Substitutions in a minibinder against UPF0102 protein Ava_4800

The target is UPF0102 protein Ava_4800 from Trichormus variabilis.

Target sequence: MSHLNIANLGEDFVAQWLQSTGWMILNRQFSCRWGEIDIIAQHTRNNQESILAFVEVKTRSPGNWDDGGRGAITLKKQAKIERTARIFLAKYPDKAEYICRFDVAIVSYQIISKQDHELSITQESVTSSSVGEYKFQLQEYIPAAFECLID

Starting minibinder sequence: RRRFLRRFRRILRFLLEELEEDLEEFEDNPRNQRAARFIREEAAERLRGGNLEAIARFVLKALEVIDKITGEPDDGPSDDESFEDFLENLLRQ

Structure prediction before any mutation:
């Protein structure tokens, strides 16, 4: 399976988790020439301002423990995400007044054998889910992982 | 409403700066100089009109058109098509 398929499945898992915790998914893999954003989601509570989250999903393979990658996003990647968020707001002006936030979701996965696959179909939870030959777990969700400079 | 206006004006400033950077590079090809002038004039006209959302829509489309012409050589107008008509049709879409 290609590396891109795993990343897409991890993004699917995070999107489902966000929905289960009250977020509305506005867009997936929103891209422009300056970059891309994995998930754009909105959360609104009664009588409160809406929060617009631009979410980067980091998918970790088994045994790959990168200490420098626990939520850290390079300044270059942060700039790309910020520029792409500005493009989204220009395209959807009704969202430009919302509170904007840049979040990071860290997920890990396990490769499932044929026997485990049959078992995993019956064992799903909010923080773990089986997709194809993989079982994903949400390791961490980091709200406001880096400063929002959109103003 | 005040957050919207402040934020959106900053977004527009960003978009206009990106467009000017693109146009400077785009007009390095002499065949594109008329198109670059047309885009600048249309943007200036919309700025005078003051509709922030209309300006943003135009600038976003213009950036997209520049990408198409620059990224795919010969994806420009045919020999029989007025270049200005070609661009106006693309920018209206």
């Amino acid at each position: 399976m290609s590396h891109l398929n795993i990343a897409n499945l991890g993004e699917d898992f995070v999107a489902q988790w966000l929905q289960s915790t009250g977020w509305m998914i506005l867009n997936r893999q929103f891209s422009c020439r300056w970059g891309e954003i994995d998930i754009i989601a909105q959360h609104t509570r009664n009588n409160q301002e809406s929060i617009l989250a631009f979410v980067e999903v980091k998918t970790r393979s088994p045994g790959n423990w990168d200490d420098g990658g626990r939520g850290a996003i390079t300044l270059k990647k942060q700039a790309k995400i910020e520029r792409t968020a500005r493009i989204f707001l220009a395209k959807y002006p009704d969202k430009a007044e919302y509170i904007c936030r840049f979040d990071v979701a860290i997920v890990s996965y396990q490769i499932i054998s044929k026997q485990d696959h049959e078992l995993s179909i019956t064992q799903e939870s909010v923080t773990s889910s089986s997709v194809g030959e993989y079982k994903f777990q949400l390791q961490e969700y980091i709200p406001a992982a880096f400063e929002c400079l959109i103003d | 409403r005040r957050r919207f206006l402040r934020r959106f004006r900053r977004i527009l400033r960003f978009l206009l700066e990106e467009l000017e950077e693109d146009l400077e590079e785009f007009e390095d090809n002499p065949r594109n100089q008329r198109a670059a002038r047309f885009i600048r004039e249309e943007a200036a006209e919309r700025l005078r009109g003051g509709n922030l959302e209309a300006i943003a829509r135009f600038v976003l489309k213009a950036l997209e058109v520049i990408d198409k012409i620059t990224g795919e050589p010969d994806d420009g107008p045919s020999d029989d098509e007025s270049f200005e008509d070609f661009l106006e049709n693309l920018l209206r879409q």

Every structure here, and every gain or loss in binding, is a computed prediction rather than a measurement.

Q: Round 1 makes R3Q, F4M and L60F in the starting binder, the first template. In helix 1, Arg3 contacts target Glu49 and Glu97, and Phe4 rests on target Pro93 and Ala96. Leu60, in helix 3, lies against target Ile87, Ala90 and Lys91. What happens?

A: The set is predicted to impair binding greatly, and no reliable complex emerges. Losing Arg3's salt bridge or crowding position 60 could contribute.

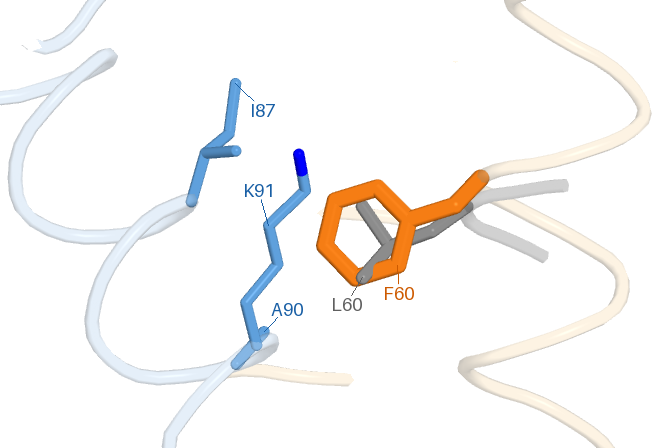
L60F beside target Ile87, Ala90 and Lys91, with the old side chain gray, the new one orange and target residues blue. The close-ups each come from a single predicted structure, whose polar contacts are dashed; only those that persist from model to model count as bonds in the text.

Q: Round 2 tries F8L, F14V and E53A. Binder Phe8 covers target Ala90 and Pro93, Phe14 meets target Arg83 and Arg86, and Glu53 touches target Pro93. How does it fare?

A: Predicted binding is badly impaired, with no dependable placement. All three side chains shrink, probably leaving the target's helical surface poorly covered.

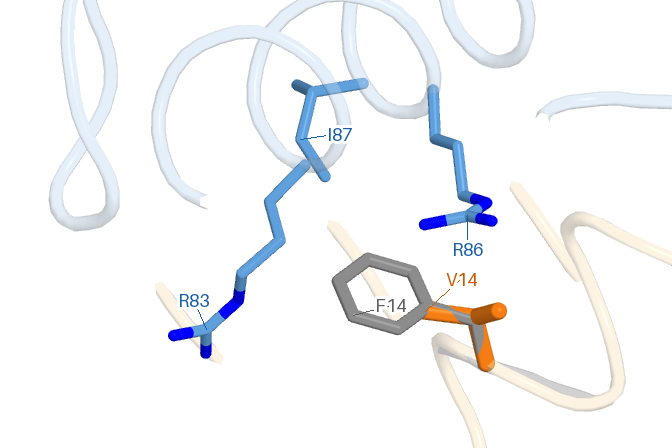
F14V laid onto the earlier pose, near target Arg83, Arg86 and Ile87.

Q: Round 3 combines F4I, L15F and L60M. Binder Phe4 touches target Pro93 and Ala96, Leu15 grazes target Ile87 and Ala90, and Leu60 meets both of those and Lys91. What follows?

A: These are predicted to impair binding severely, leaving the pose uncertain. All remain hydrophobic, so shape may be the difficulty.

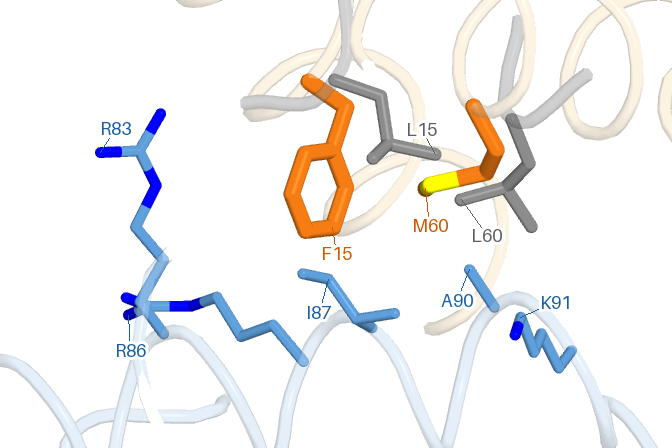
L60M and L15F near target Ile87, Ala90 and Lys91.

Q: Round 4 makes I11Y, F14Q and E53Y. Binder Ile11 sits against target Arg86, Leu89 and Ala90, Phe14 against the target's Arg83 and Arg86, and Glu53 against its Pro93. What is the result?

A: A large impairment of binding is predicted, without a trustworthy complex. Tyrosine may be too bulky at 11, and glutamine lacks Phe14's broad nonpolar face.

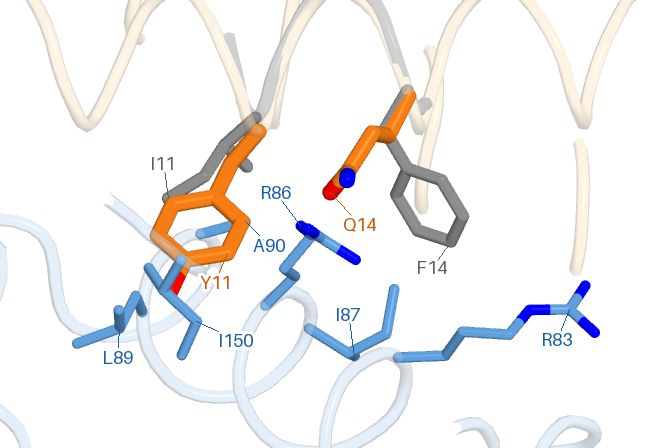
I11Y and F14Q laid onto the earlier pose, near target Arg83, Arg86, Leu89 and Ala90.

Q: Round 5 tries R7A, I11E and E18D. Binder Arg7 hydrogen-bonds to the backbone of target Ala96 and Tyr98, Ile11 touches target Leu89 and Ala90, and Glu18 bonds with target Trp34 and Arg83. What do they do?

A: They are predicted to impair binding greatly, and the binder finds no convincing position. Alanine cannot supply those hydrogen bonds, and a charge at 11 probably suits the nonpolar patch poorly.

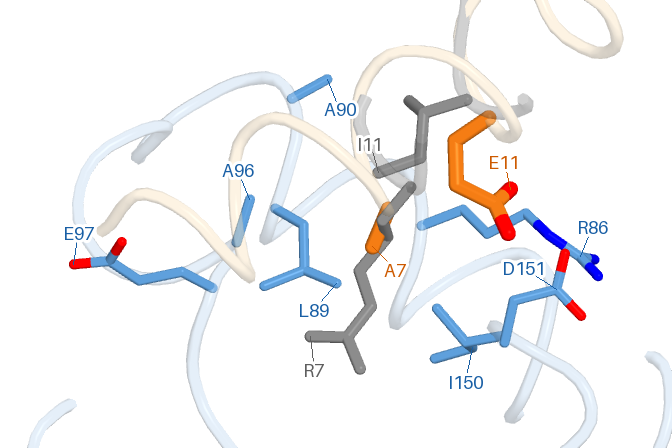
R7A and I11E laid onto the earlier pose, near target Leu89, Ala90 and Ala96.

Q: Round 6 brings F4R, R10N and E18K. Binder Phe4 rests on target Pro93 and Ala96, Arg10 touches target Asp151, and Glu18 bonds with target Trp34 and Arg83. How does it compare?

A: The combination is predicted to improve binding and becomes the template. Arg4 hydrogen-bonds to the backbone of target Pro93 and lies against Ala96 and Glu97. Asn10 bonds to target Asp151's backbone, while Lys18 still touches target Trp34 but loses Glu18's polar links. Arginine plausibly suits this acidic edge of the target, though its share is not isolated.

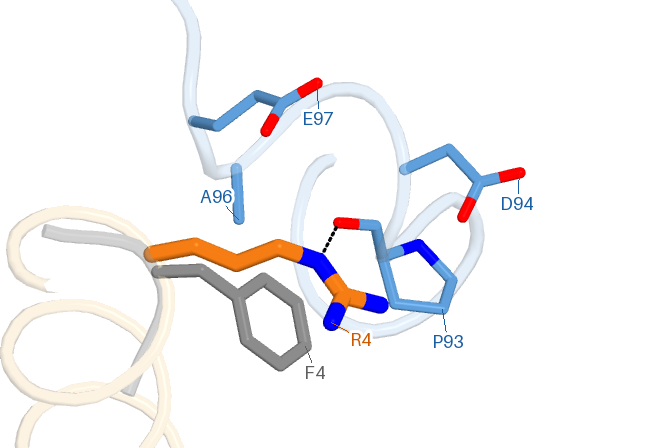
F4R beside target Pro93, Asp94, Ala96 and Glu97.

Q: Round 7 makes R3Y, F14V and L60V. Binder Arg3 bonds with target Glu49 and Glu97, Phe14 meets target Arg83 and Arg86, and Leu60 covers target Ile87, Ala90 and Lys91. What happens?

A: Binding is predicted to be heavily impaired, with no reliable pose. The two valines may be too short to reach their target surfaces.

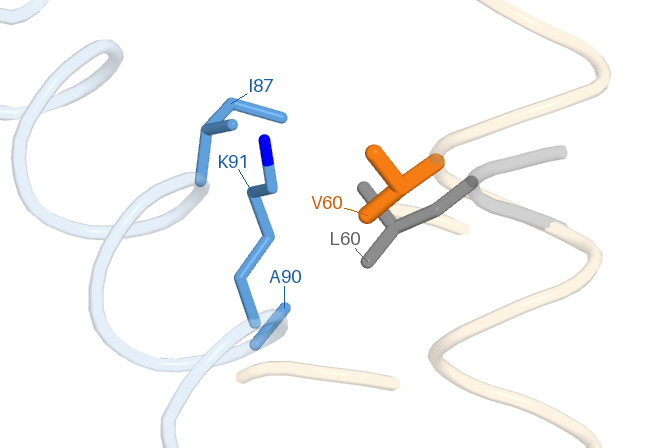
L60V beside target Ile87, Ala90 and Lys91.

Q: Round 8 tries R7K, F14N and D67V. Binder Arg7 bonds to target Ala96, Tyr98 and Asp151, Phe14 leans on target Arg83 and Arg86, and Asp67 in helix 3 pairs with target Arg33. What follows?

A: The set is predicted to impair binding sharply, and its placement is unresolved. Lysine preserves the charge at 7, so the lost ring or the lost Asp67 salt bridge seems likelier to matter.

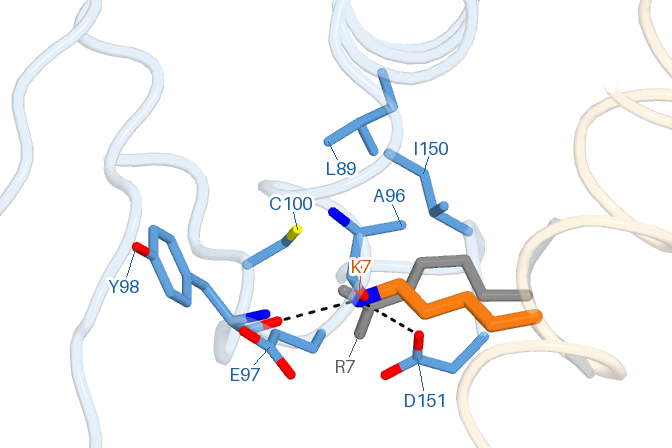
R7K near target Ala96, Tyr98, Ile150 and Asp151.

Q: Round 9 pairs R1S with R7K. Binder Arg1 has no lasting target contact, while Arg7 reaches target Ala96, Tyr98, Cys100, Ile150 and Asp151. What is the result?

A: This pair is predicted to improve binding, and both substitutions enter the template. Ser1 hydrogen-bonds to target Glu97, which may help, and Lys7 keeps the backbone bonds to target Ala96 and Tyr98. Binder Leu15 now settles against target Ala90. Lysine is tolerated here, pointing to its companions as round 8's problem.

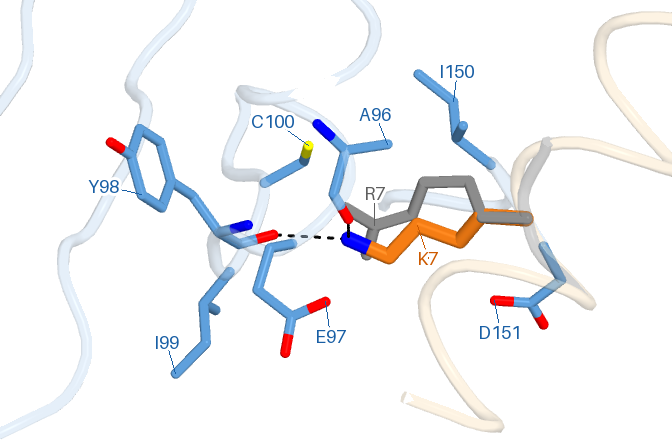
R7K beside target Ala96, Tyr98, Cys100, Ile150 and Asp151.

Q: Round 10 makes R4K, I11D and E53Y. Binder Arg4 bonds to target Pro93 and forms a salt bridge with Asp94, Ile11 touches target Leu89, Ala90 and Ile150, and Glu53 rests on target Pro93. How does it fare?

A: The prediction is greatly impaired binding, with no credible complex. Aspartate against a hydrophobic patch is a likely cause, although E53Y also features in round 4.

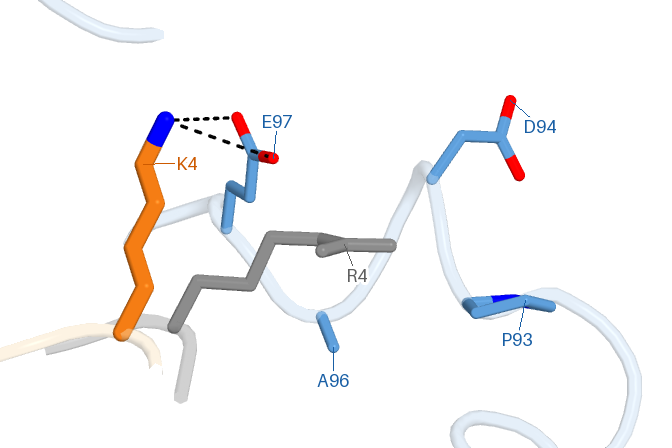
R4K beside target Pro93, Asp94, Ala96 and Glu97.

Q: Round 11 combines S1F, F8V and E53Q. Binder Ser1 bonds to target Glu97, Phe8 covers target Ala90 and Pro93, and Glu53 touches target Pro93 near the like-charged Asp94. What do they do?

A: Together they are predicted to impair binding greatly. Phe1 makes no stable contact, Val8 only grazes target Ala96, and Arg4 loses its bond to target Pro93. Gln53 stays on that proline, but any relief from repulsion is apparently outweighed.

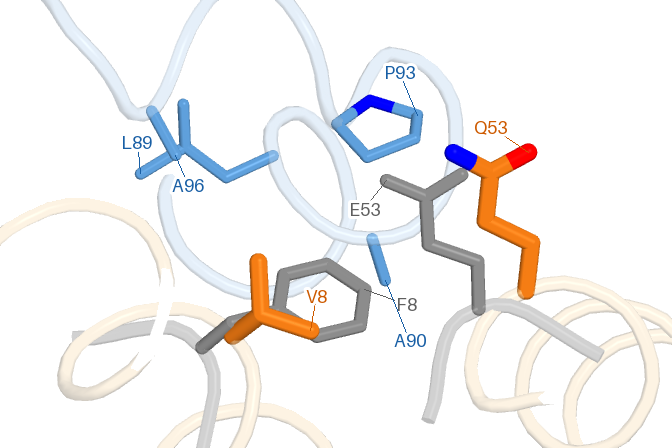
F8V and E53Q near target Ala90, Pro93 and Ala96.

Q: Round 12 tries R4E and K7T. Binder Arg4 pairs with target Asp94, and Lys7 bonds to the backbone of target Ala96 and Tyr98. What happens?

A: Predicted binding is strongly impaired. Glu4 sits near the like charge of target Glu97, Thr7 scarcely reaches the target, and Ser1 loses its hydrogen bond. This acidic region seems to favor long, positive side chains.

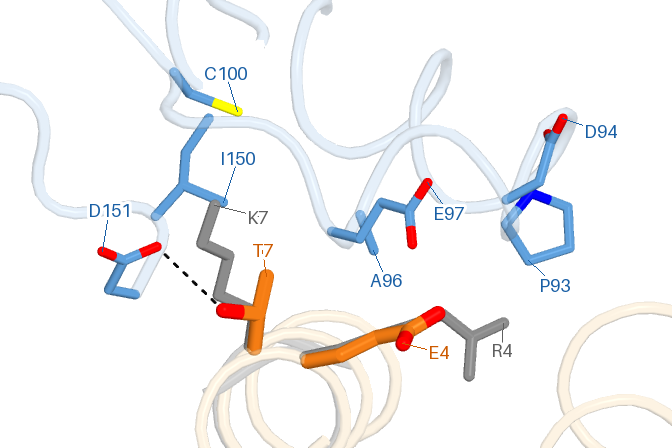
R4E and K7T near target Asp94, Ala96, Glu97 and Asp151.

Q: Round 13 makes R3Y, D28K and L60V. Binder Arg3 bonds with target Glu49 and Glu97, Asp28 has no regular target contact, and Leu60 covers target Ile87, Ala90 and Lys91. What follows?

A: These are predicted to impair binding greatly. Tyr3 bonds to target Asp151 and Lys28 stays clear, but Val60 retains only target Lys91. Binder Ile11 and Phe14 also lose target Ala90 and Ile87 respectively, suggesting looser central packing.

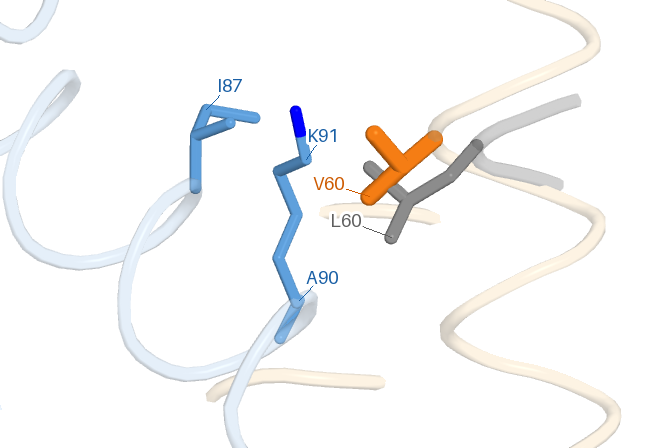
L60V near target Ile87, Ala90 and Lys91.

Q: Round 14 pairs R4V with L63D. Binder Arg4 bonds to target Pro93 and Asp94, and Leu63 in helix 3 rests on target Trp34. What is the result?

A: A steep impairment of binding is predicted. Val4 touches target Ala96 and Glu97 but loses both polar links. Asp63 meets target Arg33 and Trp34, probably suiting the aromatic ring less well than leucine.

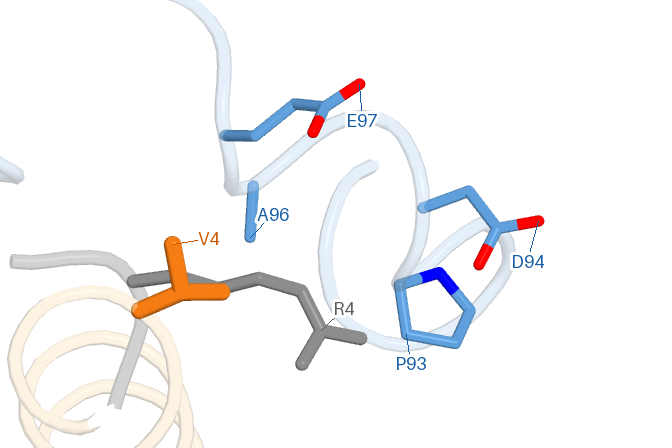
R4V beside target Pro93, Asp94, Ala96 and Glu97.

Q: Round 15 tries R4N, L15H and K18E. Binder Arg4 pairs with target Asp94, Leu15 touches target Ala90, and Lys18 lies on target Trp34. How does it compare?

A: The set is predicted to impair binding severely, with no dependable pose. Earlier designs accommodate Glu18, so the lost charge at 4 or polarity at 15 is more suspect.

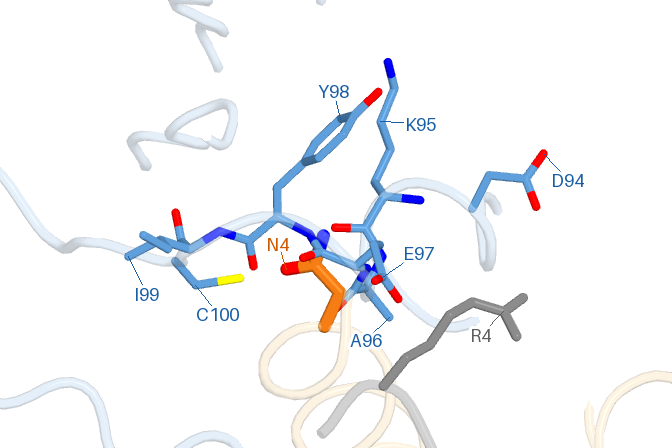
R4N laid onto the earlier pose, near target Asp94, Ala96 and Glu97.

Q: Round 16 brings R3Y, K18L and E81Q. Binder Arg3 bonds with target Glu49 and Glu97, Lys18 lies on target Trp34, and Glu81 in helix 4 has no lasting target contact. What happens?

A: The trio is predicted to improve binding and becomes the template. Tyr3 rests on target Glu97 and hydrogen-bonds to Asp151, Leu18 lies against target Trp34, and Gln81 stays clear. Leucine plausibly suits that ring, though credit cannot be divided. Tyr3's acceptance casts suspicion on L60V, shared by rounds 7 and 13.

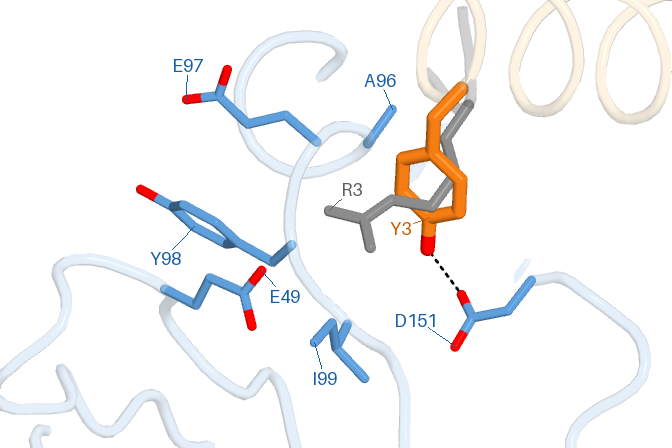
R3Y near target Glu49, Glu97 and Asp151.

Q: Round 17 makes D22A and P73Q. Binder Asp22 in helix 1 forms a salt bridge with target Arg33, while Pro73, in a loop, has no regular target contact. What follows?

A: The pair is predicted to impair binding greatly. Ala22 hardly reaches target Arg33, and Gln73 stays clear. Binder Glu25 picks up a salt bridge to that arginine, but Leu63 loses its backbone bond to it and Asp67 its packing. Asp22 may anchor this loop, although replacing proline could also matter.

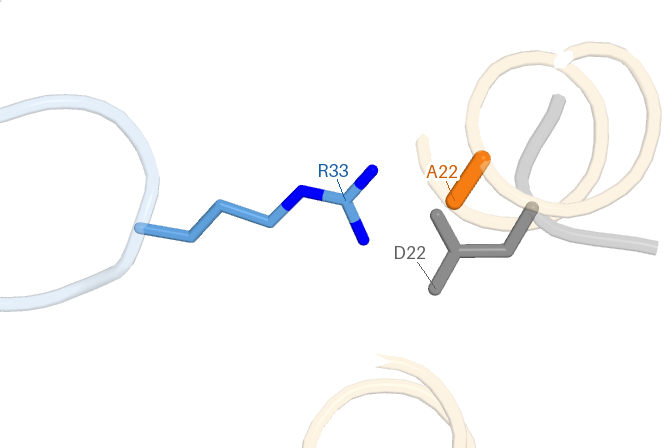
D22A beside target Arg33.

The best design is the round 16 template, carrying R1S, R3Y, F4R, R7K, R10N, E18L and E81Q. It is predicted to bind far better than the start, with a confidently modelled interface.

Final sequence: SRYRLRKFRNILRFLLELLEEDLEEFEDNPRNQRAARFIREEAAERLRGGNLEAIARFVLKALEVIDKITGEPDDGPSDDQSFEDFLENLLRQ

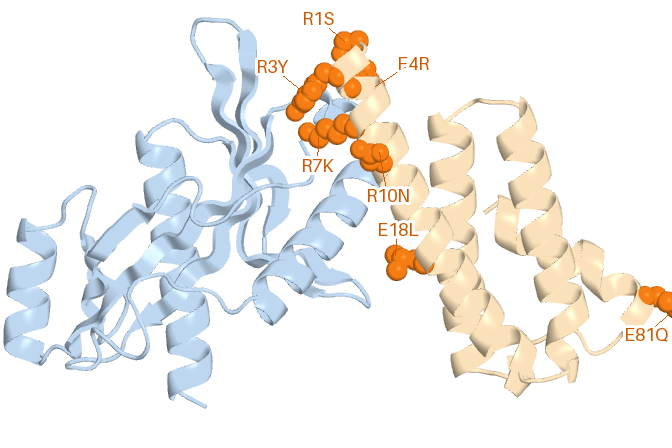
The final complex, with the target pale blue, the binder pale orange and side chains differing from the start as orange spheres.

The predictions favor a hydrophobic center on the binder: Phe8, Ile11, Phe14, Leu15 and Leu60 covering the target helix from Arg83 to Pro93. At the acidic edge they favor binder Arg4 by target Asp94, a long positive donor at 7 for the backbone of target Ala96 and Tyr98, and room for Tyr3 by target Glu97 and Asp151. At the other end, they favor leucines at binder 18 and 63 against target Trp34, with Asp22 and Asp67 pairing with target Arg33.

They disfavor shrinking, enlarging or charging the central side chains, shortening binder residues 4 and 7, and removing the acids around target Arg33. Since every round changes several residues, these preferences remain inferences.